The target is a putative N-acetyltransferase from Carnobacteriaceae, and the sequence used here may be just one domain of the protein. The binding site spans its N-terminal strand, a neighboring strand with an acidic loop, and one face of a helix, mixing hydrophobic side chains with charged ones. The binder is an antibody Fv. All structures and binding outcomes described here are computational predictions, and none comes from an assay.

Target sequence: MKIIETRDAQLMAKLGHVMQEKHKEMYPDFFKPYDEKAILHYFQEIFKNPKQQVFLWMDDQQESEQIAAYLWLEEEAIAETVYRYGYTRLYLHHILIMPAYQGKGLSKELLAFADNFAKERGISQLELHYWSDNVRAKRVYQQLGYEVYTEVAYKQL

Starting Fv: VH: QVQLQQSGPELVRPGASVKISCKASGYTLTFYDMNWVKQRPGQGLEWIGWIKLRDGKTKYNEKFKGKATLTVDKSSSTAFMQLSSLTSEDSAVYFCATDRFGRLAYWGQGTTVTVSS VL: DIVMTQAAFSNPVTLGTSASISCRSSKSNNKSLYIYLYYWYLQRPGQSPQLLIYRASTRYSGVPDRFSGSGSGTDFALRISRVEAEDVGVYYCGQYTVLSVTFGTGTKLELK

Modelled complex:
């Protein structure tokens, strides 16, 4: 795999089809149907901040330019409040493995990349969110040293 | 900061082989590709190929297949290029350069290879 | 294969004035801009190449703002405002793909 940084919002909108359709199928109460134009405009705004970065894993064993995965990271300064200390984190917004590349250990590679990325910048804290019923993701994160420190509970009336 | 330190100048005979090195330091280089570039005296830059520091996989410019062999010692973060069956056409400065996220931002100092008949 | 073409010499310039260096690629894929990454390098005499511009128009860290890149498709340019003596050297454009790297033929910046 060759790792390339992108700031191409049109590309992110196209890649969003796989993620959004999967999320809509799994969590229909929380995710809207795929809307390419809306995602395009969203990433156009995201990329105005240089601390918002997207990295592509490109398959370099084929003559075609195939994207195997992407990782969306944000370096974020969390401001001190009257209740909480401020700190800096690396936040992992999206971890996407394209269907043809799943089951090959690529997610662990993306997470190892995030660790290295944070170390290079002197960032000691990485954070992410995952759905509580996503047992597979939870297992991978725990094996890689992630610990749950907060939970969001949901109740429908 | 990434730093690339190349081995010193080589004076070699036609028909021989030479192996030059490029040691990388400054960060964990698992996710970087090492590229090699040729520059003949008074001429432009010519891409030879790349090697992945993580797994040793390579890609070559077709022009250099059979001429150049790229290898890596992962434990020392050192990439190597062997040039075989040397001729006067191989007399050049050879650079290593890291590909960091689609950028050749870090370059070695160059290694001069002189093929003397 | 991709061929990157440059004139061997710039138009001669006076110190403190502007220079422009052109580059043409034999191949473009606007749908693959994330794959065909365009660069500008400066090589001063006796030195390694130095990255100036990546992704066609983004200045690399530490590069003065008098350097700017532009262009799309197959036609790219590097503009140098307020040329300084240290800007003398050979300028190379470059094109990246996941499979290969291609360098332009080089343009020597000349002073009057």
């Amino acid at each position: 795999m060759k790792i390339i940084e992108t700031r191409d919002a049109q590309l992110m909108a196209k890649l969003g089809h796989v993620m959004q359709e999967k999320h809509k199928e799994m969590y229909p109460d929380f995710f809207k149907p795929y809307d390419e134009k809306a995602i395009l405009h969203y990433f156009q705004e995201i990329f105005k901040n240089p601390k918002q970065q997207v990295f592509l894993w490109m398959d370099d064993q084929q003559e075609s330019e195939q994207i195997a995965a992407y990782l969306w990271l944000e370096e974020e300064a969390i401001a001190e409040t009257v209740y909480r200390y401020g700190y800096t984190r690396l936040y992992l917004h999206h971890i996407l493995i394209m269907p043809a590349y799943q089951g090959k250990g690529l997610s662990k590679e993306l997470l190892a990349f995030a660790d290295n990325f944070a170390k290079e910048r002197g960032i000691s804290q990485l954070e992410l969110h995952y759905w509580s019923d996503n047992v597979r993701a939870k297992r991978v994160y725990q094996q890689l040293g992630y610990e749950v420190y907060t939970e969001v509970a949901y109740k429908q009336l | 900061q990434v730093q690339l330190q190349q081995s010193g100048p080589e004076l070699v005979r036609p028909g021989a082989s030479v192996k030059i090195s490029c040691k990388a330091s400054g960060y964990t280089l698992t996710f970087y590709d090492m590229n090699w570039v040729k520059q003949r005296p008074g001429q432009g830059l010519e891409w030879i190929g790349w090697i992945k520091l993580r797994d040793g996989k390579t890609k070559y410019n077709e022009k250099f297949k059979g001429k150049a062999t790229l290898t890596v010692d992962k434990s020392s973060s050192t990439a190597f290029m062997q040039l075989s069956s040397l001729t006067s056409e191989d007399s050049a400065v050879y650079f290593c350069a890291t590909d960091r996220f689609g950028r050749l931002a870090y370059w070695g100092q160059g290694t001069t290879v002189t093929v003397s008949s | 294969d991709i061929v990157m073409t440059q004139a061997a010499f710039s138009n001669p310039v006076t110190l403190g004035t502007s220079a422009s260096i052109s580059c043409r690629s034999s191949k473009s894929n606007n749908k693959s801009l994330y794959i065909y990454l365009y660069y500008w390098y400066l090589q001063r005499p006796g030195q390694s190449p130095q990255l100036l511009i990546y992704r066609a128009s983004t200045r690399y860290s530490g590069v003065p703002d008098r350097f700017s890149g532009s262009g799309s498709g197959t036609d790219f340019a590097l503009r140098i405002s307020r040329v300084e003596a240290e800007d003398v050297g050979v300028y190379y454009c470059g094109q990246y793909t996941v499979l290969s790297v291609t360098f332009g033929t080089g343009t020597k910046l000349e002073l009057k």

Residues are numbered sequentially along each chain, not by an antibody convention. H: marks the heavy chain, L: marks the light chain, and target residues have no prefix. Each variant is compared with the parent sequence, the best design up to that point.

In the starting model, L:Ile35 of CDR-L1 rests against Met58 of the target. The L:Ile35Val variant is predicted to bind neither more strongly nor more weakly than the parent sequence, which is retained. Valine, one carbon shorter, leaves Met58 and only grazes Asp8, suggesting that the original contact contributes little at this stage.

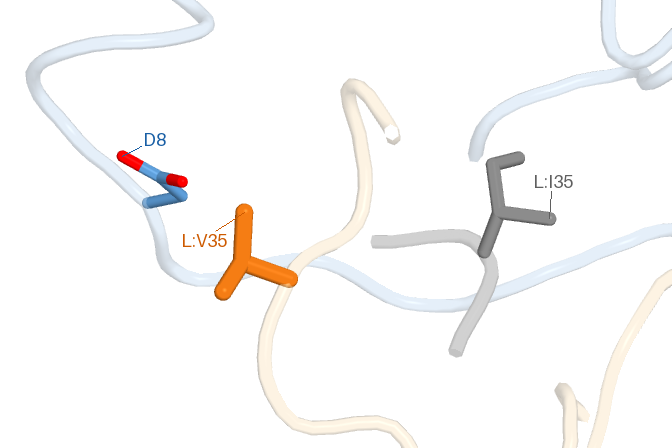
L:Ile35Val near Asp8, with the old binder superposed on the new pose, the old side chain in gray, the new one in orange and target residues in blue. In every panel, a dashed line is a polar contact in that particular model; a bond that most other predictions lack is treated as absent in the text.

L:Thr58, in CDR-L2, has no persistent contact with the target. With L:Thr58Ile, predicted binding gets worse, and the mutation is dropped. The variant yields no reliable model of the complex, so contacts cannot explain the loss. Replacing a hydroxyl with hydrocarbon may disturb the loop itself.

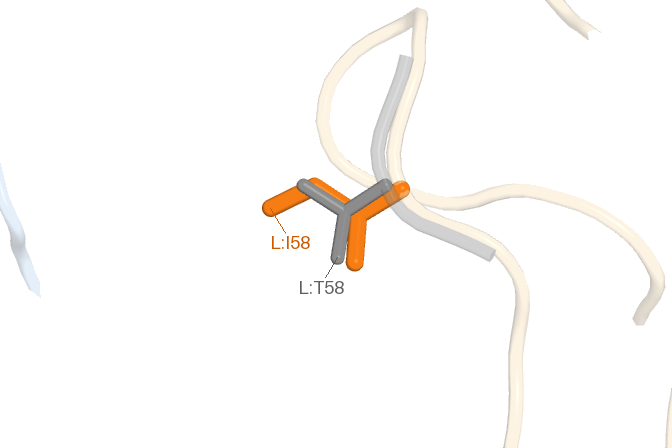
L:Thr58Ile, with no target residue close enough to be drawn.

In the same loop, L:Arg55 lies against Arg7 despite their like charges. L:Arg55Lys makes for a worse predicted binder, and arginine stays. No dependable pose emerges. Because lysine preserves the charge, the relevant feature may be arginine's flat guanidinium group, which can stack on another arginine and donate hydrogen bonds in several directions.

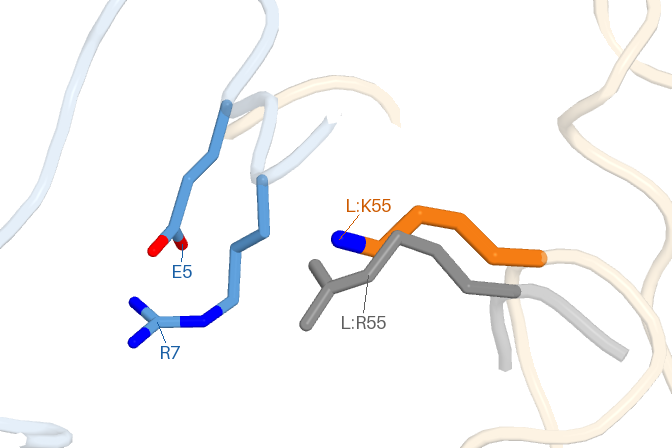
L:Arg55Lys with target residues Glu5 and Arg7.

H:Tyr27Ala/H:Arg54Tyr alters two contacts with the target helix: H:Tyr27 of CDR-H1 packs against Glu120, and H:Arg54 of CDR-H2 forms a salt bridge with Glu109. In the prediction, the pair seems to disfavor complex formation, and it is set aside. The Fv cannot be placed with confidence. Losing either the aromatic surface or the charge pair could be responsible, and this variant does not separate them.

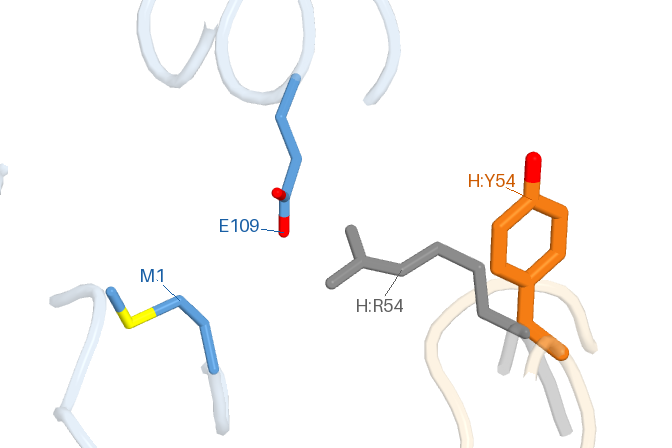
The H:Arg54Tyr mutation with Met1 and Glu109.

H:Thr28, in CDR-H1, sits against Asn116 on that helix. H:Thr28Asp improves predicted target engagement, and this variant becomes the parent sequence. The aspartate itself only brushes Asn116, while a hydrogen bond to the Met1 backbone passes from H:Lys52 to H:Arg54. These contacts do not clearly account for the gain, although a carboxylate is a plausible partner for an asparagine amide.

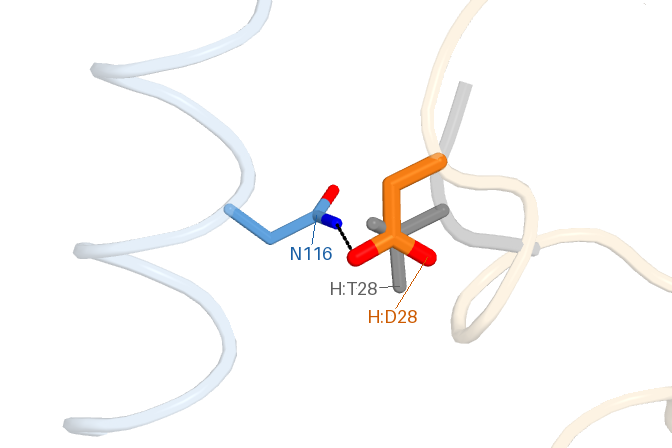
H:Thr28Asp beside Asn116.

L:Ser32Pro/L:Tyr34Arg changes CDR-L1, where the serine has no lasting target contact and the tyrosine only skims Ser64. The combination is predicted to be neutral for binding and is not carried forward. Proline stays clear of the target, and arginine makes glancing contact with Glu63 and Glu65. No salt bridge forms, perhaps because these exposed carboxylates are already well solvated.

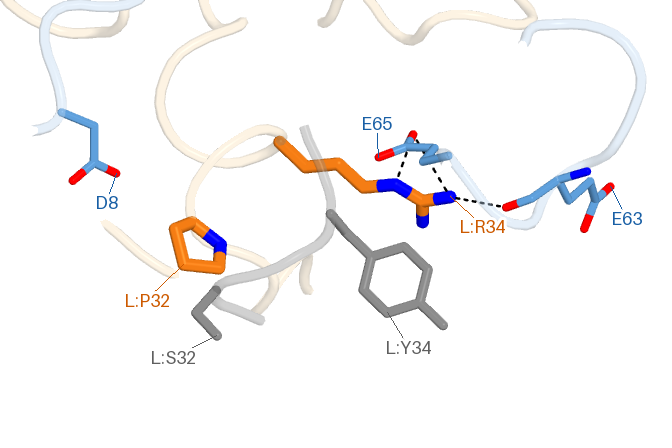
L:Ser32Pro/L:Tyr34Arg near Asp8, Glu63 and Glu65, with the old binder superposed on the new pose.

L:Tyr34Lys replaces the same tyrosine, with its marginal contact to Ser64, on its own. The variant is computed to be neither a stronger nor a weaker binder, so the parent sequence stands. Lysine finds no stable partner. A positive charge at this position apparently gains little merely from being near the acidic loop.

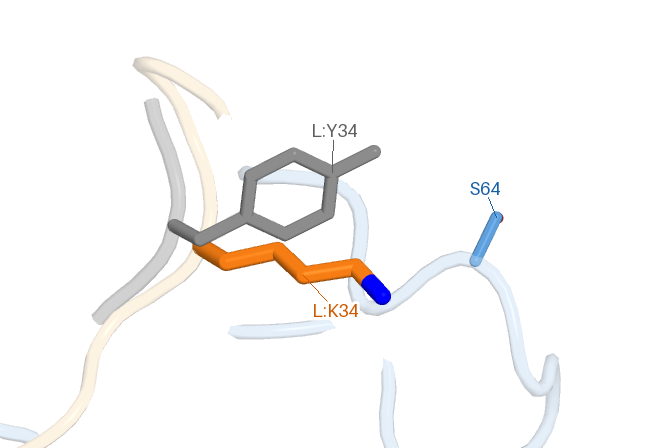
L:Tyr34Lys near Ser64.

H:Phe101, in CDR-H3, packs against Glu5, Phe55, Phe113 and Phe117, and its backbone hydrogen-bonds to that of Glu5. With H:Phe101Trp, predicted binding gets better, and the mutation joins H:Thr28Asp in the parent sequence. Tryptophan preserves the backbone bond and the contacts with the phenylalanines while also reaching Ile3 and Ile4. Elsewhere, L:Leu37 comes to rest on Ile4. The larger indole probably fills the hydrophobic space between strands and helix more completely.

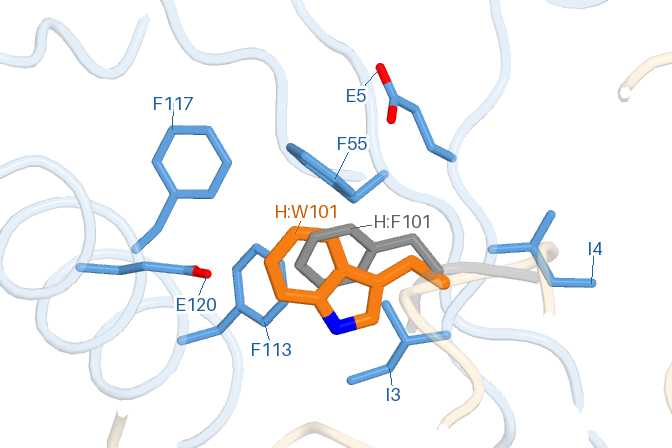
H:Phe101Trp among Ile3, Ile4, Glu5, Phe55, Phe113, Phe117 and Glu120.

Nearby in CDR-H3, H:Asp99 forms a salt bridge with Lys2. H:Asp99Glu makes for a poorer binder in the prediction and is discarded. Glutamate still pairs with Lys2, so no missing contact explains the result. Its extra methylene may crowd the site or add a cost to holding the side chain in place.

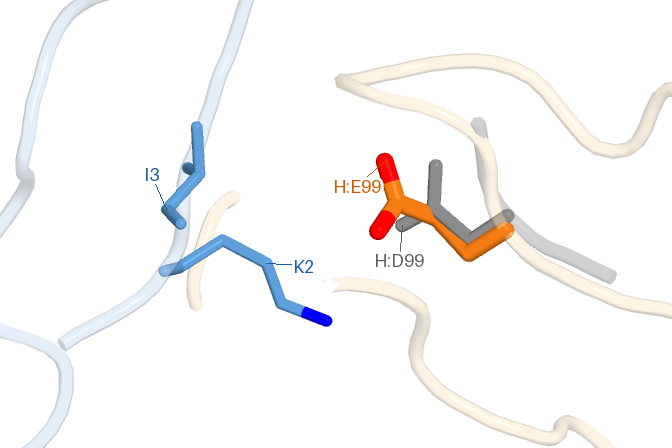
H:Asp99Glu with Lys2 and Ile3.

H:Arg100Tyr/L:Leu33Phe involves both chains. H:Arg100 forms a salt bridge with Glu120 while lying close to the like-charged Arg121, and L:Leu33 lightly touches Leu11 and Ile67. Together the mutations are predicted to disfavor complex formation, and neither is kept.

The tyrosine hydrogen-bonds to Glu120, and the phenylalanine packs on Met58. H:Trp50 gains contact with Asp60 and H:Lys52 regains its bond to the Met1 backbone, but packing is lost between H:Phe31 and Glu109, H:Asp33 and Lys2, and H:Trp101 and Ile4. The salt bridge may be worth more than relief from Arg121, though the effect cannot be assigned to one mutation.

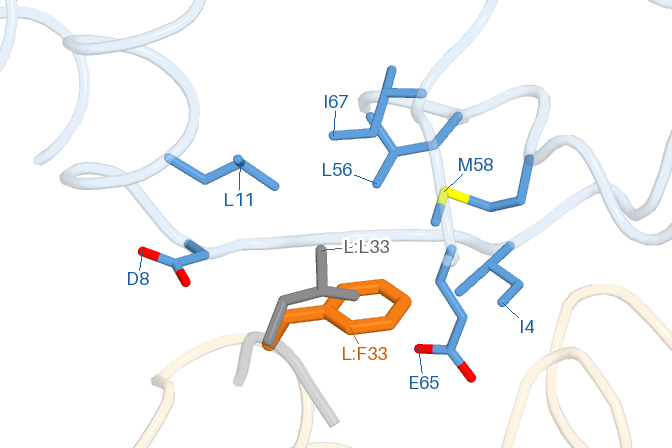
The L:Leu33Phe mutation with surrounding target residues, including Leu11, Leu56, Met58 and Ile67.

In L:Ser32Pro/L:Leu33Phe, both original residues are peripheral, the serine grazing Glu65 and the leucine grazing Leu11 and Ile67. Predicted target engagement is comparable to that of the parent sequence, which remains in place. Proline has no regular contact, while phenylalanine settles against Leu11, Lys14, Leu15 and Ile67. L:Ile35 picks up Leu56 and L:Leu99 picks up Glu65, but L:Leu37 leaves Ile4. The loop seems to rearrange without net benefit. Tolerance of phenylalanine here also points, tentatively, to H:Arg100Tyr as the liability in the preceding variant.

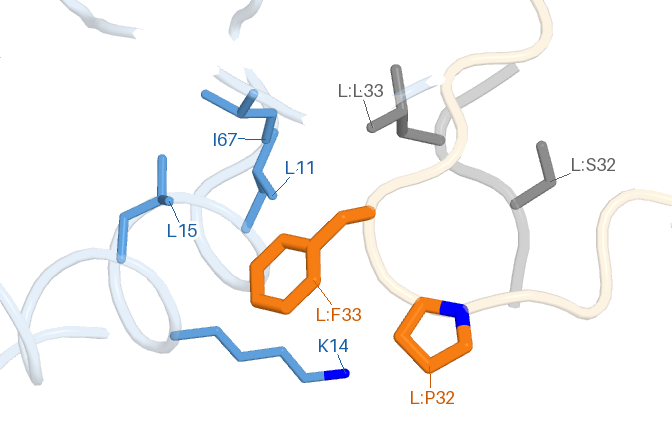
L:Ser32Pro/L:Leu33Phe with Leu11, Lys14, Leu15 and Ile67, the old binder superposed on the new pose.

H:Trp101Ile replaces the indole that contacts Ile3, Ile4, Phe55, Phe113 and Phe117, at the position whose backbone bonds to Glu5. The mutation is predicted to be strongly unfavorable for binding, and tryptophan is retained. Isoleucine keeps only the Phe55 contact and loses the backbone bond. The salt bridge from H:Arg103 to Glu5 also disappears, as does the packing of L:Val98 on Lys2. New contacts of H:Asp28 with Asn116, H:Arg100 with Phe113 and L:Val98 with Asp60 evidently fail to compensate. The order of tryptophan, phenylalanine and isoleucine suggests that this site rewards a broad aromatic surface beyond simple hydrophobicity.

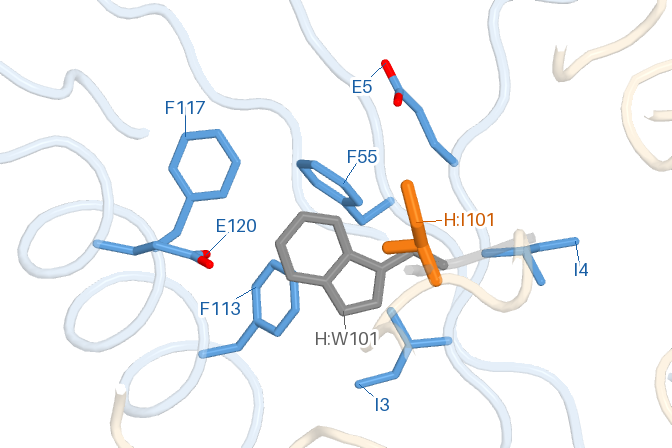
H:Trp101Ile among Ile3, Ile4, Glu5, Phe55, Phe113, Phe117 and Glu120.

In the current parent sequence, L:Tyr34 packs against Glu65 and hydrogen-bonds to it. The L:Tyr34Ile variant is expected to bind about equally well and is not adopted. Isoleucine only brushes Glu65, L:Leu99 moves against that glutamate, and L:Leu37 loses Ile4. With arginine, lysine and isoleucine all tolerated, the side chain at this position appears to matter little in these designs.

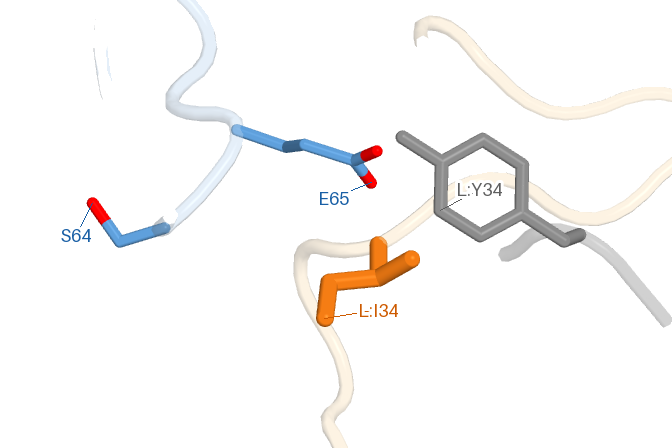
L:Tyr34Ile near Ser64 and Glu65, with the old binder superposed on the new pose.

L:Ser32Gly/L:Tyr36Val trims two CDR-L1 residues. The serine grazes Glu65, and the tyrosine, which lay against Glu65 in the starting model, now has no consistent target contact. Predicted binding gets better, and both mutations enter the parent sequence.

Glycine still only grazes Glu65, and valine makes no steady contact. Their neighbors change, however: L:Tyr34 gains a backbone hydrogen bond with Glu65, and L:Ile35 packs on Ile4 and Leu56, while L:Leu37 releases Ile4 and L:Leu99 releases Glu63. Added flexibility and reduced bulk may let the loop seat more closely, but neither mutation can be credited alone.

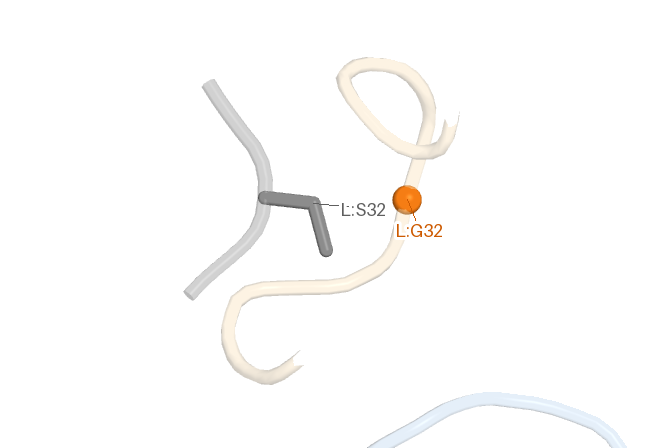
The L:Ser32Gly mutation, with the old binder superposed on the new pose and no target residue close enough to be drawn.

H:Asp33, in CDR-H1, lies against Lys2 and forms a salt bridge with it. H:Asp33Leu makes for a much worse predicted binder and is rejected. No trustworthy pose is obtained. Leucine is similar in shape but cannot pair with an ammonium group, so the lysine probably loses an important partner.

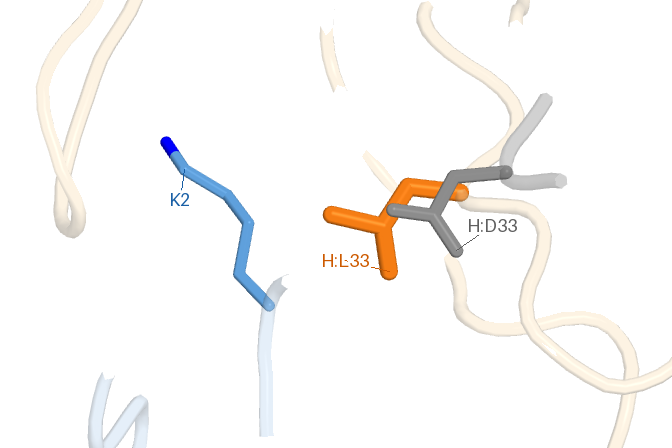
H:Asp33Leu beside Lys2.

H:Phe31Ile/H:Asp33Tyr replaces that same partner of Lys2 along with H:Phe31, whose ring spans Ile3, Glu109, Ala112, Phe113 and Asn116. The pair is predicted to strongly disfavor complex formation, leaving the parent sequence unchanged. Again the pose is uncertain. Removing the carboxylate could suffice, given the leucine result, so the cost of losing the phenylalanine remains unknown.

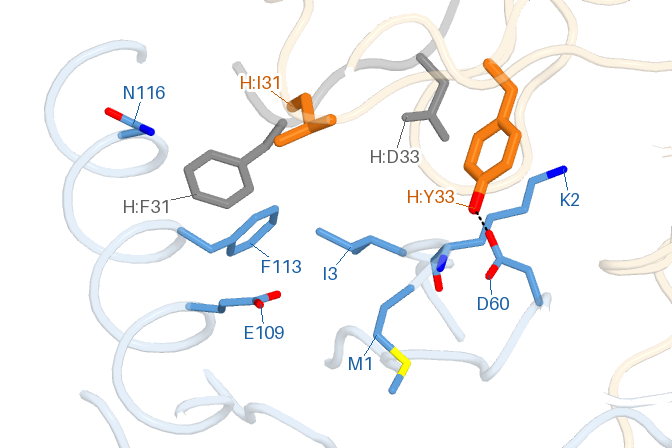
H:Phe31Ile/H:Asp33Tyr with nearby target residues, including Lys2, Ile3, Glu109, Phe113 and Asn116.

The best design overall carries H:Thr28Asp/H:Phe101Trp/L:Ser32Gly/L:Tyr36Val. It is predicted to bind far better than the starting Fv, with moderate confidence in the modeled interface.

Final Fv: VH: QVQLQQSGPELVRPGASVKISCKASGYDLTFYDMNWVKQRPGQGLEWIGWIKLRDGKTKYNEKFKGKATLTVDKSSSTAFMQLSSLTSEDSAVYFCATDRWGRLAYWGQGTTVTVSS VL: DIVMTQAAFSNPVTLGTSASISCRSSKSNNKGLYIVLYYWYLQRPGQSPQLLIYRASTRYSGVPDRFSGSGSGTDFALRISRVEAEDVGVYYCGQYTVLSVTFGTGTKLELK

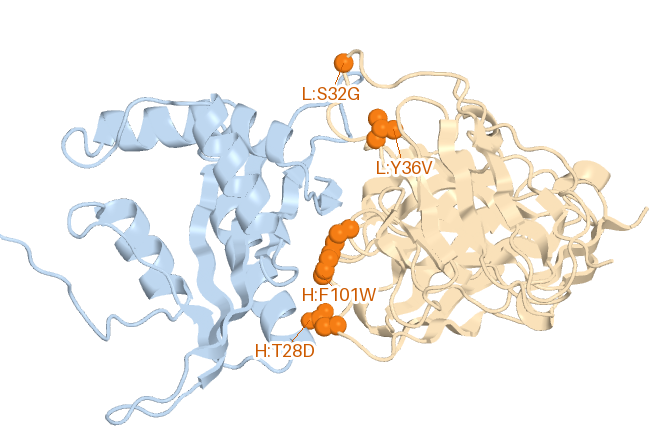
The final complex, with the target in pale blue, the binder in pale orange and side chains that differ from the start as orange spheres.

The predictions favor a large aromatic anchor surrounded by well-matched polar groups. Tryptophan at H:101 covers the hydrophobic patch around Phe55, Phe113 and Phe117 and bonds to the Glu5 backbone, while H:Phe31 covers the adjoining helix surface. Lys2 is best met by short carboxylates at H:33 and H:99. Aspartate is also favored at H:28, where it hydrogen-bonds to Asn116 in the final model. Arginines at H:54, H:100, H:103 and L:55 pair with Glu109, Glu120 and Glu5, although only L:55 is tested alone. In CDR-L1, the predictions favor glycine at L:32 together with valine at L:36, with L:Ile35 resting on Ile4, Leu56 and Met58.

The changes to avoid, by the same predictions, are a smaller aliphatic anchor at H:101, an uncharged residue at H:33, a longer acid at H:99, lysine at L:55 and isoleucine at L:58. Adding positive charge at L:34 to court the acidic loop brings no predicted benefit.